Designing a nanobody against a GCN5-related N-acetyltransferase

A helical tyrosine, with an arginine next to it, marks this site on a GCN5-related N-acetyltransferase from Qipengyuania. The binder is a nanobody, numbered sequentially along its chain. Every structure and outcome here is computed, and no binding has been measured.

Target sequence: MSRENLVDQWFALTRERMPGLAEQRDWPVRMDHCFMRILLDNALGAKWNDEIPAPAYRNVPPEVIERAIALGEAAISGDEDLAELNRNSLGWRGKG

Starting nanobody: QVQLVESGGGLVQAGGSLRLSCAASGSTSSIHGMGWYRQAPGKQRELVAVIISGRYTDYADSVEGRSTISSDNAKNTVYLQLSSLKPEDTAVYYCNAERWDRDDWYSYTEYWGQGTQVTVSS

Predicted starting complex, target first:
Amino acid sequence: MSRENLVDQWFALTRERMPGLAEQRDWPVRMDHCFMRILLDNALGAKWNDEIPAPAYRNVPPEVIERAIALGEAAISGDEDLAELNRNSLGWRGKG
Amino acid sequence: QVQLVESGGGLVQAGGSLRLSCAASGSTSSIHGMGWYRQAPGKQRELVAVIISGRYTDYADSVEGRSTISSDNAKNTVYLQLSSLKPEDTAVYYCNAERWDRDDWYSYTEYWGQGTQVTVSS
């Protein structure tokens, strides 16, 4: 998949689709940068900022973005629990 | 070949606002992203804001909530609106354009403007 297509899917997911569902789903986060954090952290199993330089869309390997997208889709479908993914992310960052 | 020309910098009081503009010319049809970086004296150049595909935005934490990036694709121009300016925002602001390689994820070409000085007085 081309970089353009993956980056577009990634931004659409984290900036539009998930924020648009957050209130309806009563998710623990509402803002687009929170979804990026949650998904990238879980795709890497660590604080993504420790692994990859900002900005993420430029520097994240394509296989990591693909995993992060798949996690976001699973959260939307209900196959993954977004609250648990958020807790994982905060735990790796020493926040909980 | 892409050429970037910034405008809109200057001296402003703390709490004030500025609008920076960057016009791209030349071979602009393949530009995937445009944005702004800044460099204060003695510091590394840092991301301020970027707009991808004329639509999706990303901001540095330091300016989130105080800045808006937008584009006029018909004019190949991006704008950065900065508000609630602080002395810490004093820097040279550089326009950046990036073109992504179709077949190599990690390859891209960057173009830079000459920079425009923003000075925020207390």
């Amino acid at each position: 998949m081309s970089r353009e297509n993956l980056v577009d899917q990634w931004f659409a997911l984290t900036r539009e689709r998930m924020p648009g569902l957050a209130e309806q789903r009563d998710w623990p986060v509402r803002m687009d940068h929170c979804f990026m954090r949650i998904l990238l952290d879980n795709a890497l199993g660590a604080k993504w900022n420790d692994e990859i330089p900002a900005p993420a869309y430029r520097n994240v390997p394509p296989e990591v973005i693909e995993r992060a997208i798949a996690l976001g889709e699973a959260a939307i479908s209900g196959d993954e629990d977004l609250a648990e993914l958020n807790r994982n992310s905060l735990g790796w960052r020493g926040k909980g | 070949q892409v050429q970037l020309v910034e405008s809109g910098g200057g001296l402003v009081q703390a709490g004030g606002s500025l609008r920076l503009s960057c016009a791209a010319s030349g071979s602009t049809s393949s530009i995937h992203g445009m944005g702004w970086y800044r460099q204060a004296p003695g510091k590394q150049r840092e991301l301020v804001a970027v707009i991808i595909s004329g639509r999706y935005t990303d901001y540095a934490d330091s300016v989130e909530g105080r800045s808006t990036i937008s584009s006029d694709n018909a004019k190949n121009t991006v704008y950065l609106q900065l508000s609630s300016l602080k002395p810490e925002d004093t820097a040279v602001y550089y326009c950046n354009a990036e073109r992504w390689d179709r077949d190599d994820w990690y390859s891209y070409t960057e173009y830079w403007g000459q920079g425009t000085q923003v000075t925020v007085s207390s």

Each mutant changes the best design so far and is compared with it. Mutations are always in the binder.

In CDR2, Val50 rests on that tyrosine, the target's Tyr57, while Tyr106 in CDR3 lies against target Pro62. What do Val50Pro and Tyr106Ser do?

Prediction: The mutant is predicted to bind worse. It has no reliable pose, so reasons are guesses: proline may distort the strand, and serine covers less surface.

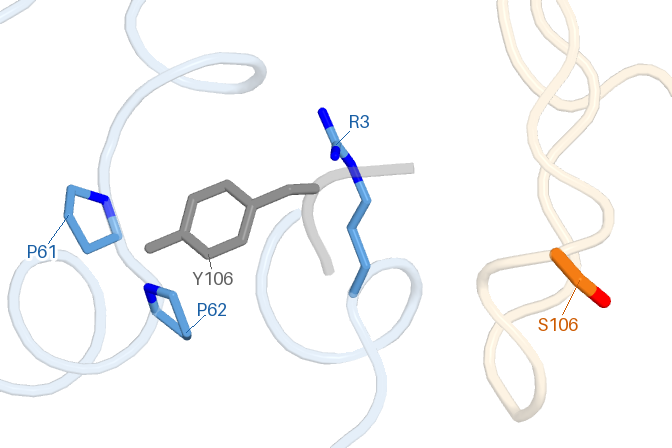
Tyr106Ser on the earlier pose near target Arg3, Pro61 and Pro62, with the old side chain gray, the new orange and the target blue. In every panel, a dashed line is a polar contact in that particular model; a bond that most other predictions lack is treated as absent in the text.

CDR3's Trp105 covers target Arg3, Leu6, Val7 and Pro62, and Glu110 pairs with target Arg58. How do Trp105Gly and Glu110Leu fare?

Prediction: Predicted affinity falls. The pose is uncertain, but losing either the large ring or the charge could be responsible.

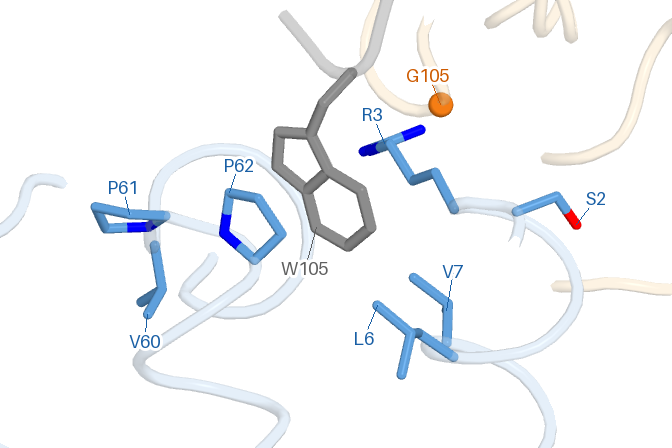
Trp105Gly near target Arg3, Leu6, Val7 and Pro62.

In CDR2, Ser53 hydrogen-bonds to target Asp8, and Arg55 forms a salt bridge with target Glu16. What follows from Ser53Asn and Arg55His?

Prediction: Predicted binding is weaker. No dependable pose emerges, though a short, mostly neutral histidine seems a poorer partner for glutamate.

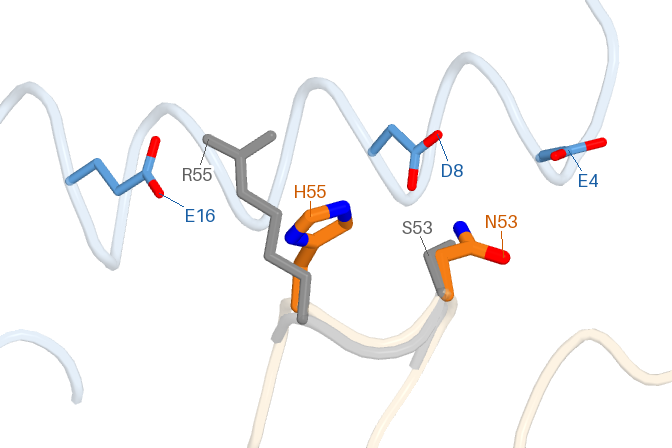
Ser53Asn and Arg55His on the earlier pose, near target Glu4, Asp8 and Glu16.

CDR2's Tyr56 lies on target Phe11, Ala12 and Glu16, and CDR3's Tyr108 on target Arg58. What about Tyr56Phe with Tyr108His?

Prediction: This pair is predicted to bind worse. Both hydroxyls go, but with the pose unresolved, the cause is unclear.

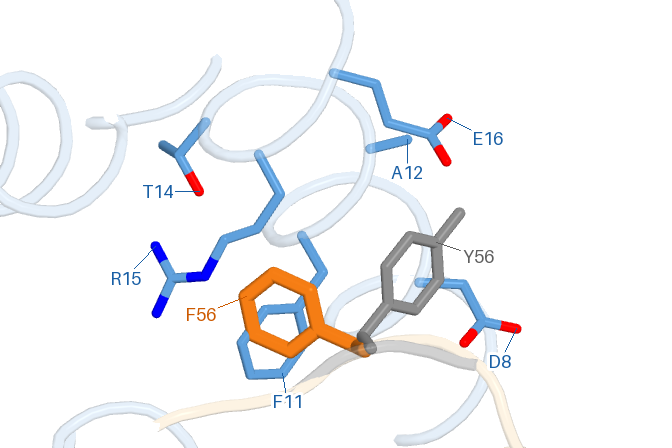
Tyr56Phe on the earlier pose, near target Phe11, Ala12, Arg15 and Glu16.

Ile52 in CDR2 touches target Phe11 and Tyr57, and Val50 shares the latter. How do Val50Gly and Ile52Tyr compare?

Prediction: Predicted affinity falls, and the placement is unreliable. Glycine may leave a gap, or tyrosine may crowd the target's rings.

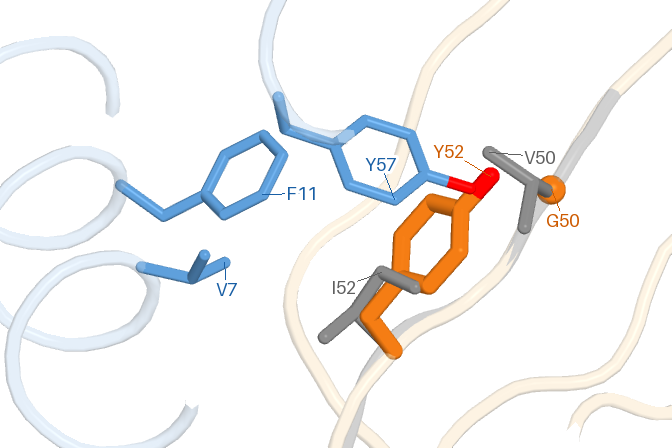
Ile52Tyr and Val50Gly on the earlier pose, near target Val7, Phe11 and Tyr57.

With Ile52 on those same rings and Tyr108 on target Arg58, what do Ile52Val and Tyr108Arg bring?

Prediction: The mutant is predicted to bind better, and both mutations carry forward. Val52 keeps both ring contacts, Arg108 only grazes target Arg3, Arg58 and Asn59, and the binder's Glu98 now rests against target Arg58. Less crowding may help, though neither mutation is tested alone.

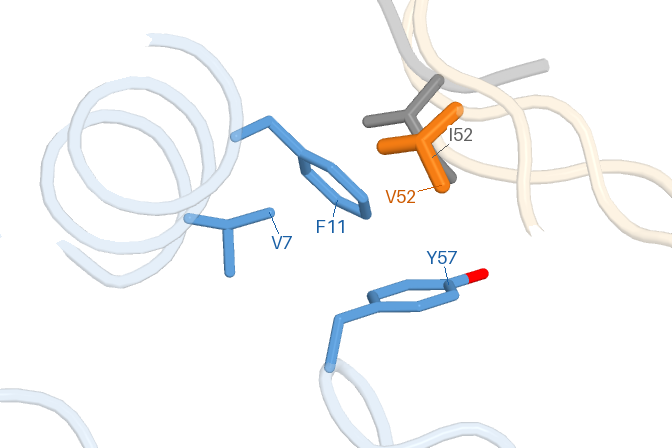
Ile52Val beside target Val7, Phe11 and Tyr57.

Arg55 pairs with target Glu16, while Tyr56 now covers target Phe11, Ala12 and Arg15. What happens with Arg55Ser and Tyr56Asp?

Prediction: Predicted binding is far weaker. There is no trustworthy pose, but trading a positive charge and a ring for serine and an acid probably suits Glu16 and Phe11 poorly.

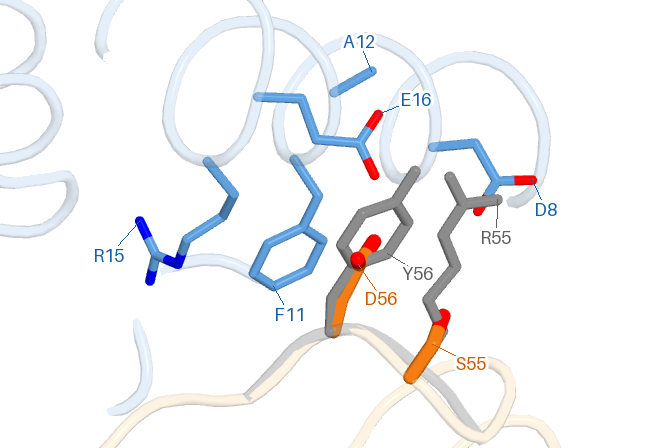
Tyr56Asp and Arg55Ser on the earlier pose, near target Phe11, Ala12, Arg15 and Glu16.

Tyr56 still covers that helix, and Tyr106 touches target Pro62. What is the effect of Tyr56Leu and Tyr106Phe?

Prediction: Predicted affinity falls sharply, and the pose is unsettled. Hydrophobic character alone may not replace these tyrosines.

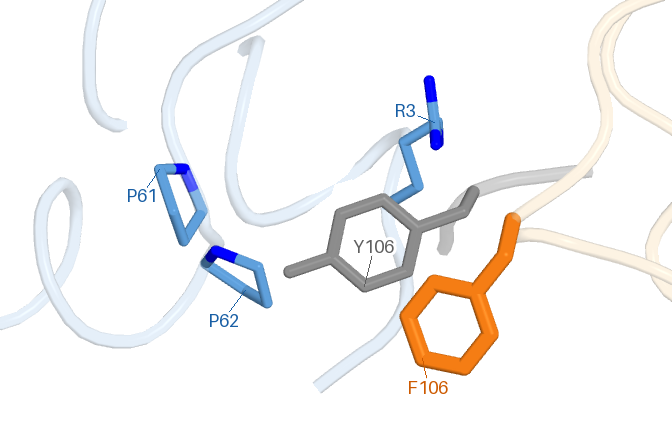
Tyr106Phe on the earlier pose, near target Arg3, Pro61 and Pro62.

Ser53 now only brushes target Asp8, and Glu110 still pairs with target Arg58. Where do Ser53Arg and Glu110Asp lead?

Prediction: Predicted binding is stronger, and both mutations are kept. Arg53 forms salt bridges with target Glu4 and Asp8, and Asp110 retains the bridge to Arg58. The new charge pairing plausibly outweighs lost hydrogen bonds to target Arg58 and His33, although the two mutations cannot be separated.

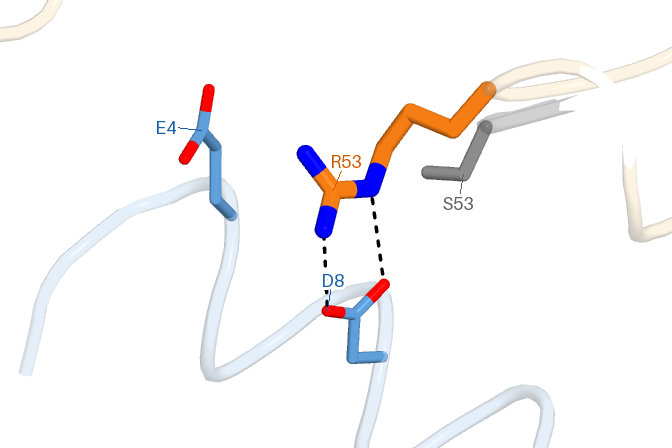
Ser53Arg beside target Glu4 and Asp8.

CDR3's Glu98 hydrogen-bonds to target Tyr57 and pairs with target Arg58. Arg108 bonds to Arg58's backbone despite the positive charges nearby. How do Glu98Pro and Arg108Phe fare?

Prediction: The mutant is predicted to bind far worse. Phe108 lies against target Arg3 and Arg58, but Pro98 hardly reaches its former partners. The lost polar bonds are a likely cause.

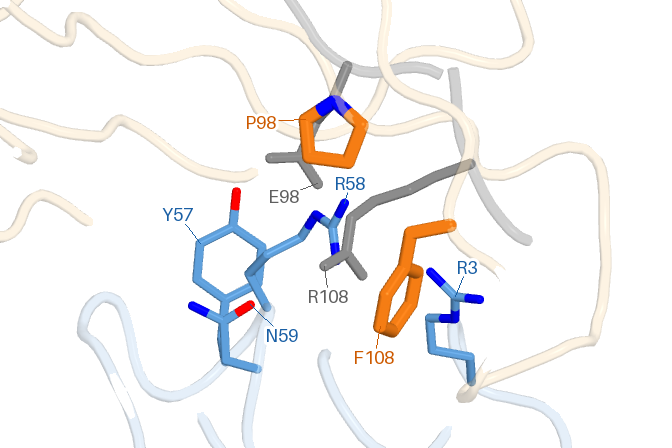
Arg108Phe and Glu98Pro near target Arg3, Tyr57, Arg58 and Asn59.

Gly33 in CDR1 has no steady contact with the target. What does Gly33Ala do?

Prediction: Predicted affinity rises, and the mutation stays. Ala33 lightly touches target Tyr57, while the binder's Arg53 settles against target Asp8 and its Asp104 gains a backbone hydrogen bond to target Arg3. The methyl may fill a small space or steady the loop.

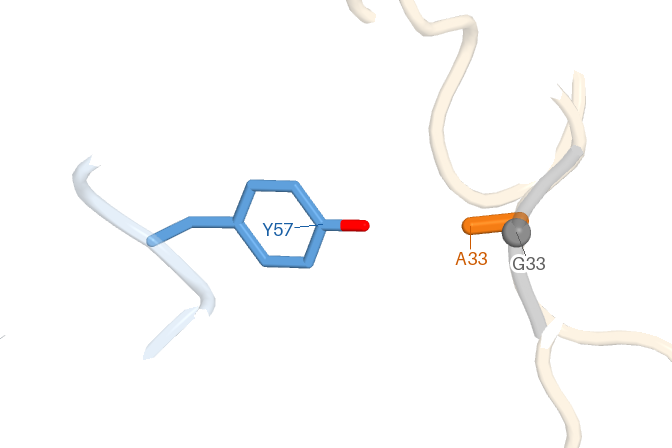
Gly33Ala beside target Tyr57.

Neither Met34 in CDR1 nor Asp103 in CDR3 steadily touches the target. What comes of Met34Arg and Asp103Gly?

Prediction: The pair is predicted to bind better and is carried forward. Neither new residue makes steady contact. The binder's framework Asp61 gains a hydrogen bond to target Asn49 while Asp104 loses its bond, so the contacts offer no clear explanation.

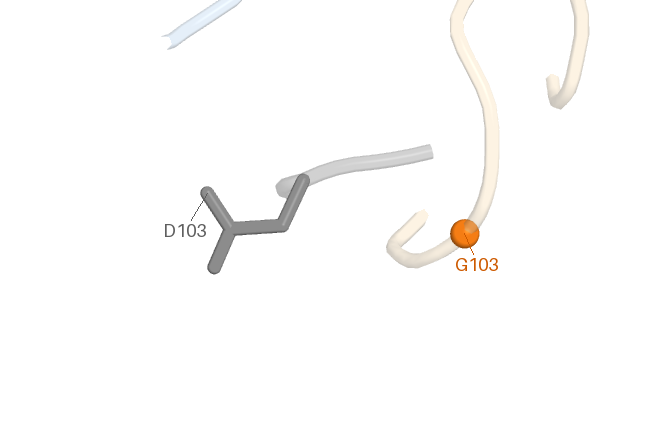
Asp103Gly, with the old binder laid onto the new pose and no target residue near enough to draw.

CDR3's Asp101 makes a backbone hydrogen bond with target Arg3. How does Asp101Tyr compare?

Prediction: Predicted binding is much weaker. Tyr101 has no lasting contact, the binder's Ser107 also loses its bond to Arg3, and Arg53 loses packing against the target's acids. Aspartate may hold the loop in shape.

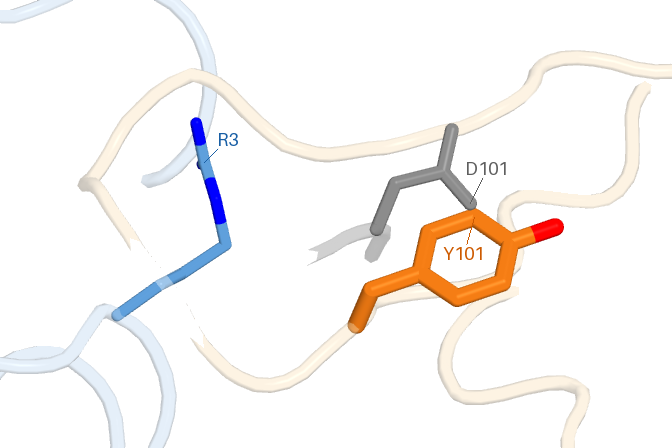
Asp101Tyr near target Arg3.

Trp100 in CDR3 nestles among target Arg3, Glu4, Val7 and Tyr57. What follows from Trp100Ala?

Prediction: Predicted affinity falls steeply. Alanine just skims Arg3 and Glu4, and a new salt bridge from the binder's Glu98 to Arg3 does not compensate. The broad ring probably fills space that a methyl cannot.

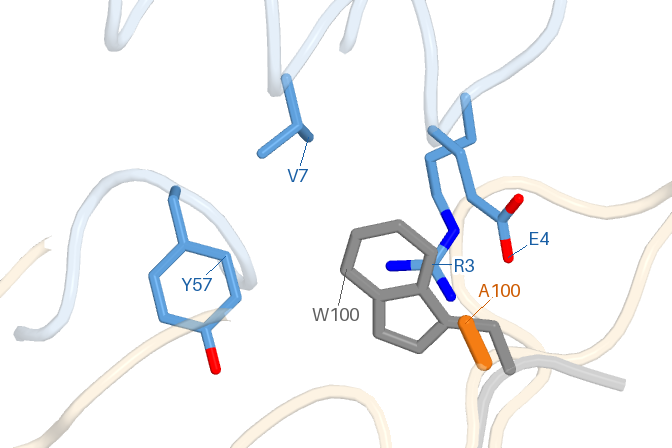
Trp100Ala among target Arg3, Glu4, Val7 and Tyr57.

Trp105 now spans target Arg3, Leu6, Val7, Pro62 and Ile65. What about Trp105Gln?

Prediction: The mutant is predicted to bind worse. Gln105 touches target Val7 and Tyr57, bonding to the latter's backbone, but leaves the rest of the patch. As with glycine earlier, lost hydrophobic cover is a plausible cost.

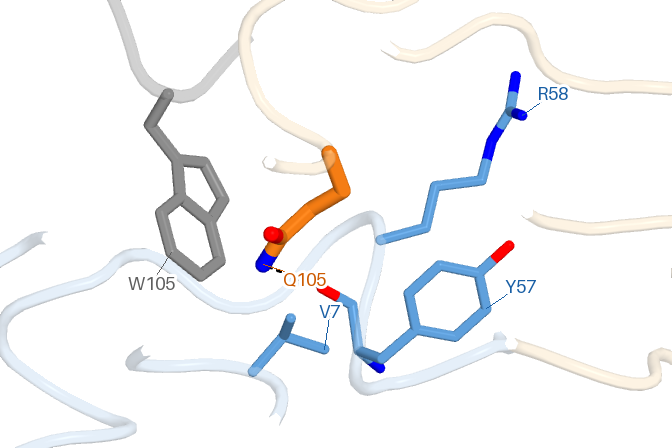
Trp105Gln near target Val7, Tyr57 and Arg58, with the old binder laid onto the new pose.

Asp101 bonds to target Arg3, and Arg108 leans on target Arg58. What do Asp101Pro and Arg108Tyr produce?

Prediction: Predicted binding is far weaker. Tyr108 rests on both arginines, but Pro101 loses contact and the binder's Ser107 again releases Arg3. The echo of Asp101Tyr points toward position 101, without clearing Tyr108.

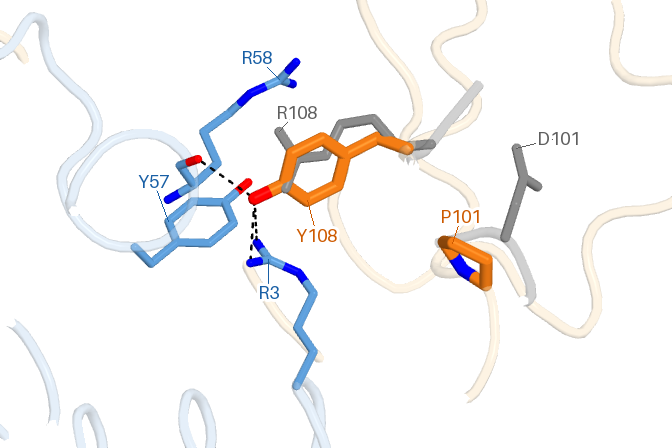
Arg108Tyr and Asp101Pro near target Arg3, Tyr57 and Arg58.

The binder's Asp58, in CDR2, forms a salt bridge with target Arg15 and touches target Met36. How does Asp58Ser fare?

Prediction: It is predicted to bind much worse. Serine scarcely reaches Arg15, and the binder's Arg53 and Asp61 lose contacts too. The charge pair likely anchors this side of the interface.

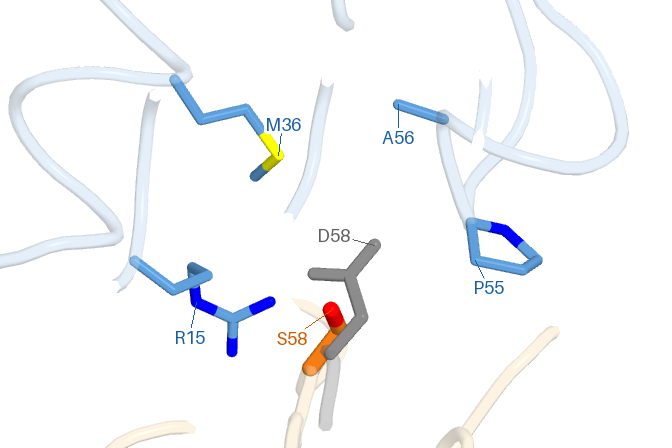
Asp58Ser near target Arg15, Met36, Pro55 and Ala56.

Val52 sits on target Phe11 and Tyr57, and Arg53 pairs with target Asp8. What happens with Val52Phe and Arg53Asn?

Prediction: Predicted affinity falls. Phe52 reaches further, to target Val7 and Asp8, while Asn53 offers only a hydrogen bond to target Glu4. The extra bulk may crowd the site, or the missing charge may outweigh the added packing.

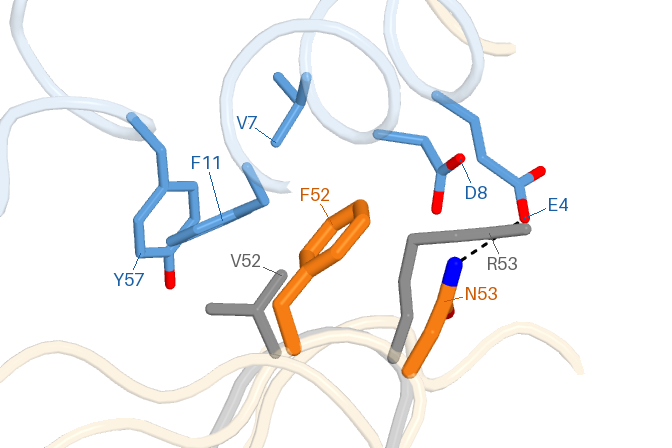
Val52Phe and Arg53Asn near target Glu4, Val7, Asp8, Phe11 and Tyr57.

Arg55 pairs with target Glu16, and Tyr106 now only grazes target Arg3, Pro61 and Pro62. What do Arg55Glu and Tyr106Phe do?

Prediction: Predicted binding is far weaker. Glu55 faces Glu16 with the same charge, Phe106 makes no steady contact, and the binder's Asp58 loses its bridge to target Arg15. Repulsion is a likely contributor, though Tyr106Phe appeared in an earlier large drop too.

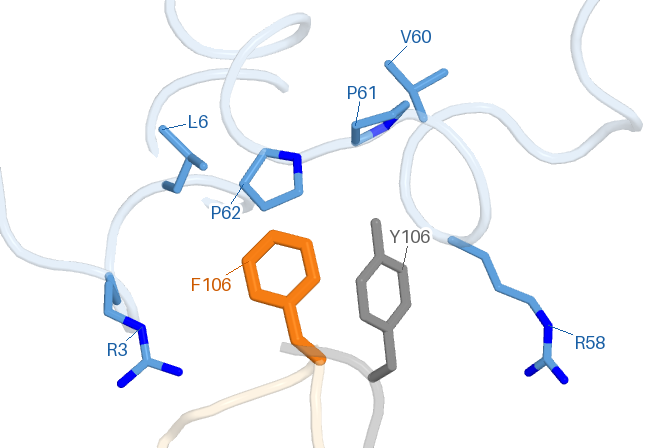
Tyr106Phe near target Arg3, Leu6, Pro61 and Pro62.

The best design overall carries Gly33Ala, Met34Arg, Ile52Val, Ser53Arg, Asp103Gly, Tyr108Arg and Glu110Asp. It is predicted to bind far better than the start, with a confidently modelled interface.

Final nanobody: QVQLVESGGGLVQAGGSLRLSCAASGSTSSIHARGWYRQAPGKQRELVAVIVRGRYTDYADSVEGRSTISSDNAKNTVYLQLSSLKPEDTAVYYCNAERWDRGDWYSRTDYWGQGTQVTVSS

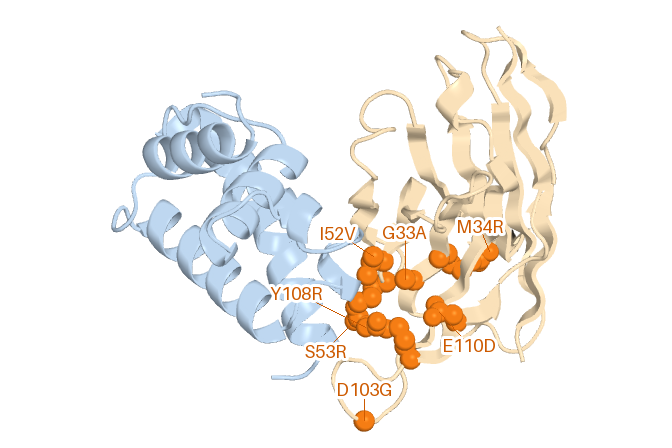
The final complex, with the target pale blue, the binder pale orange and side chains that differ from the start as orange spheres.

The predictions favor a binder that covers the target's hydrophobic patches and matches the charges around them. Single mutations give the clearest evidence: tryptophans at binder positions 100 and 105 over target Val7 and its neighbors, aspartate at 58 facing target Arg15, aspartate at 101 near target Arg3, and alanine rather than glycine at 33.

Paired mutations suggest, less firmly, compact valines at binder positions 50 and 52 against target Tyr57, and tyrosine at 56 over target Phe11. They also favor arginines at 53 and 55 for the target's acidic helix face, and acids at 98 and 110 for target Arg58. The models disfavor shrinking the tryptophans, placing a ring at 52, and removing or reversing the matched charges.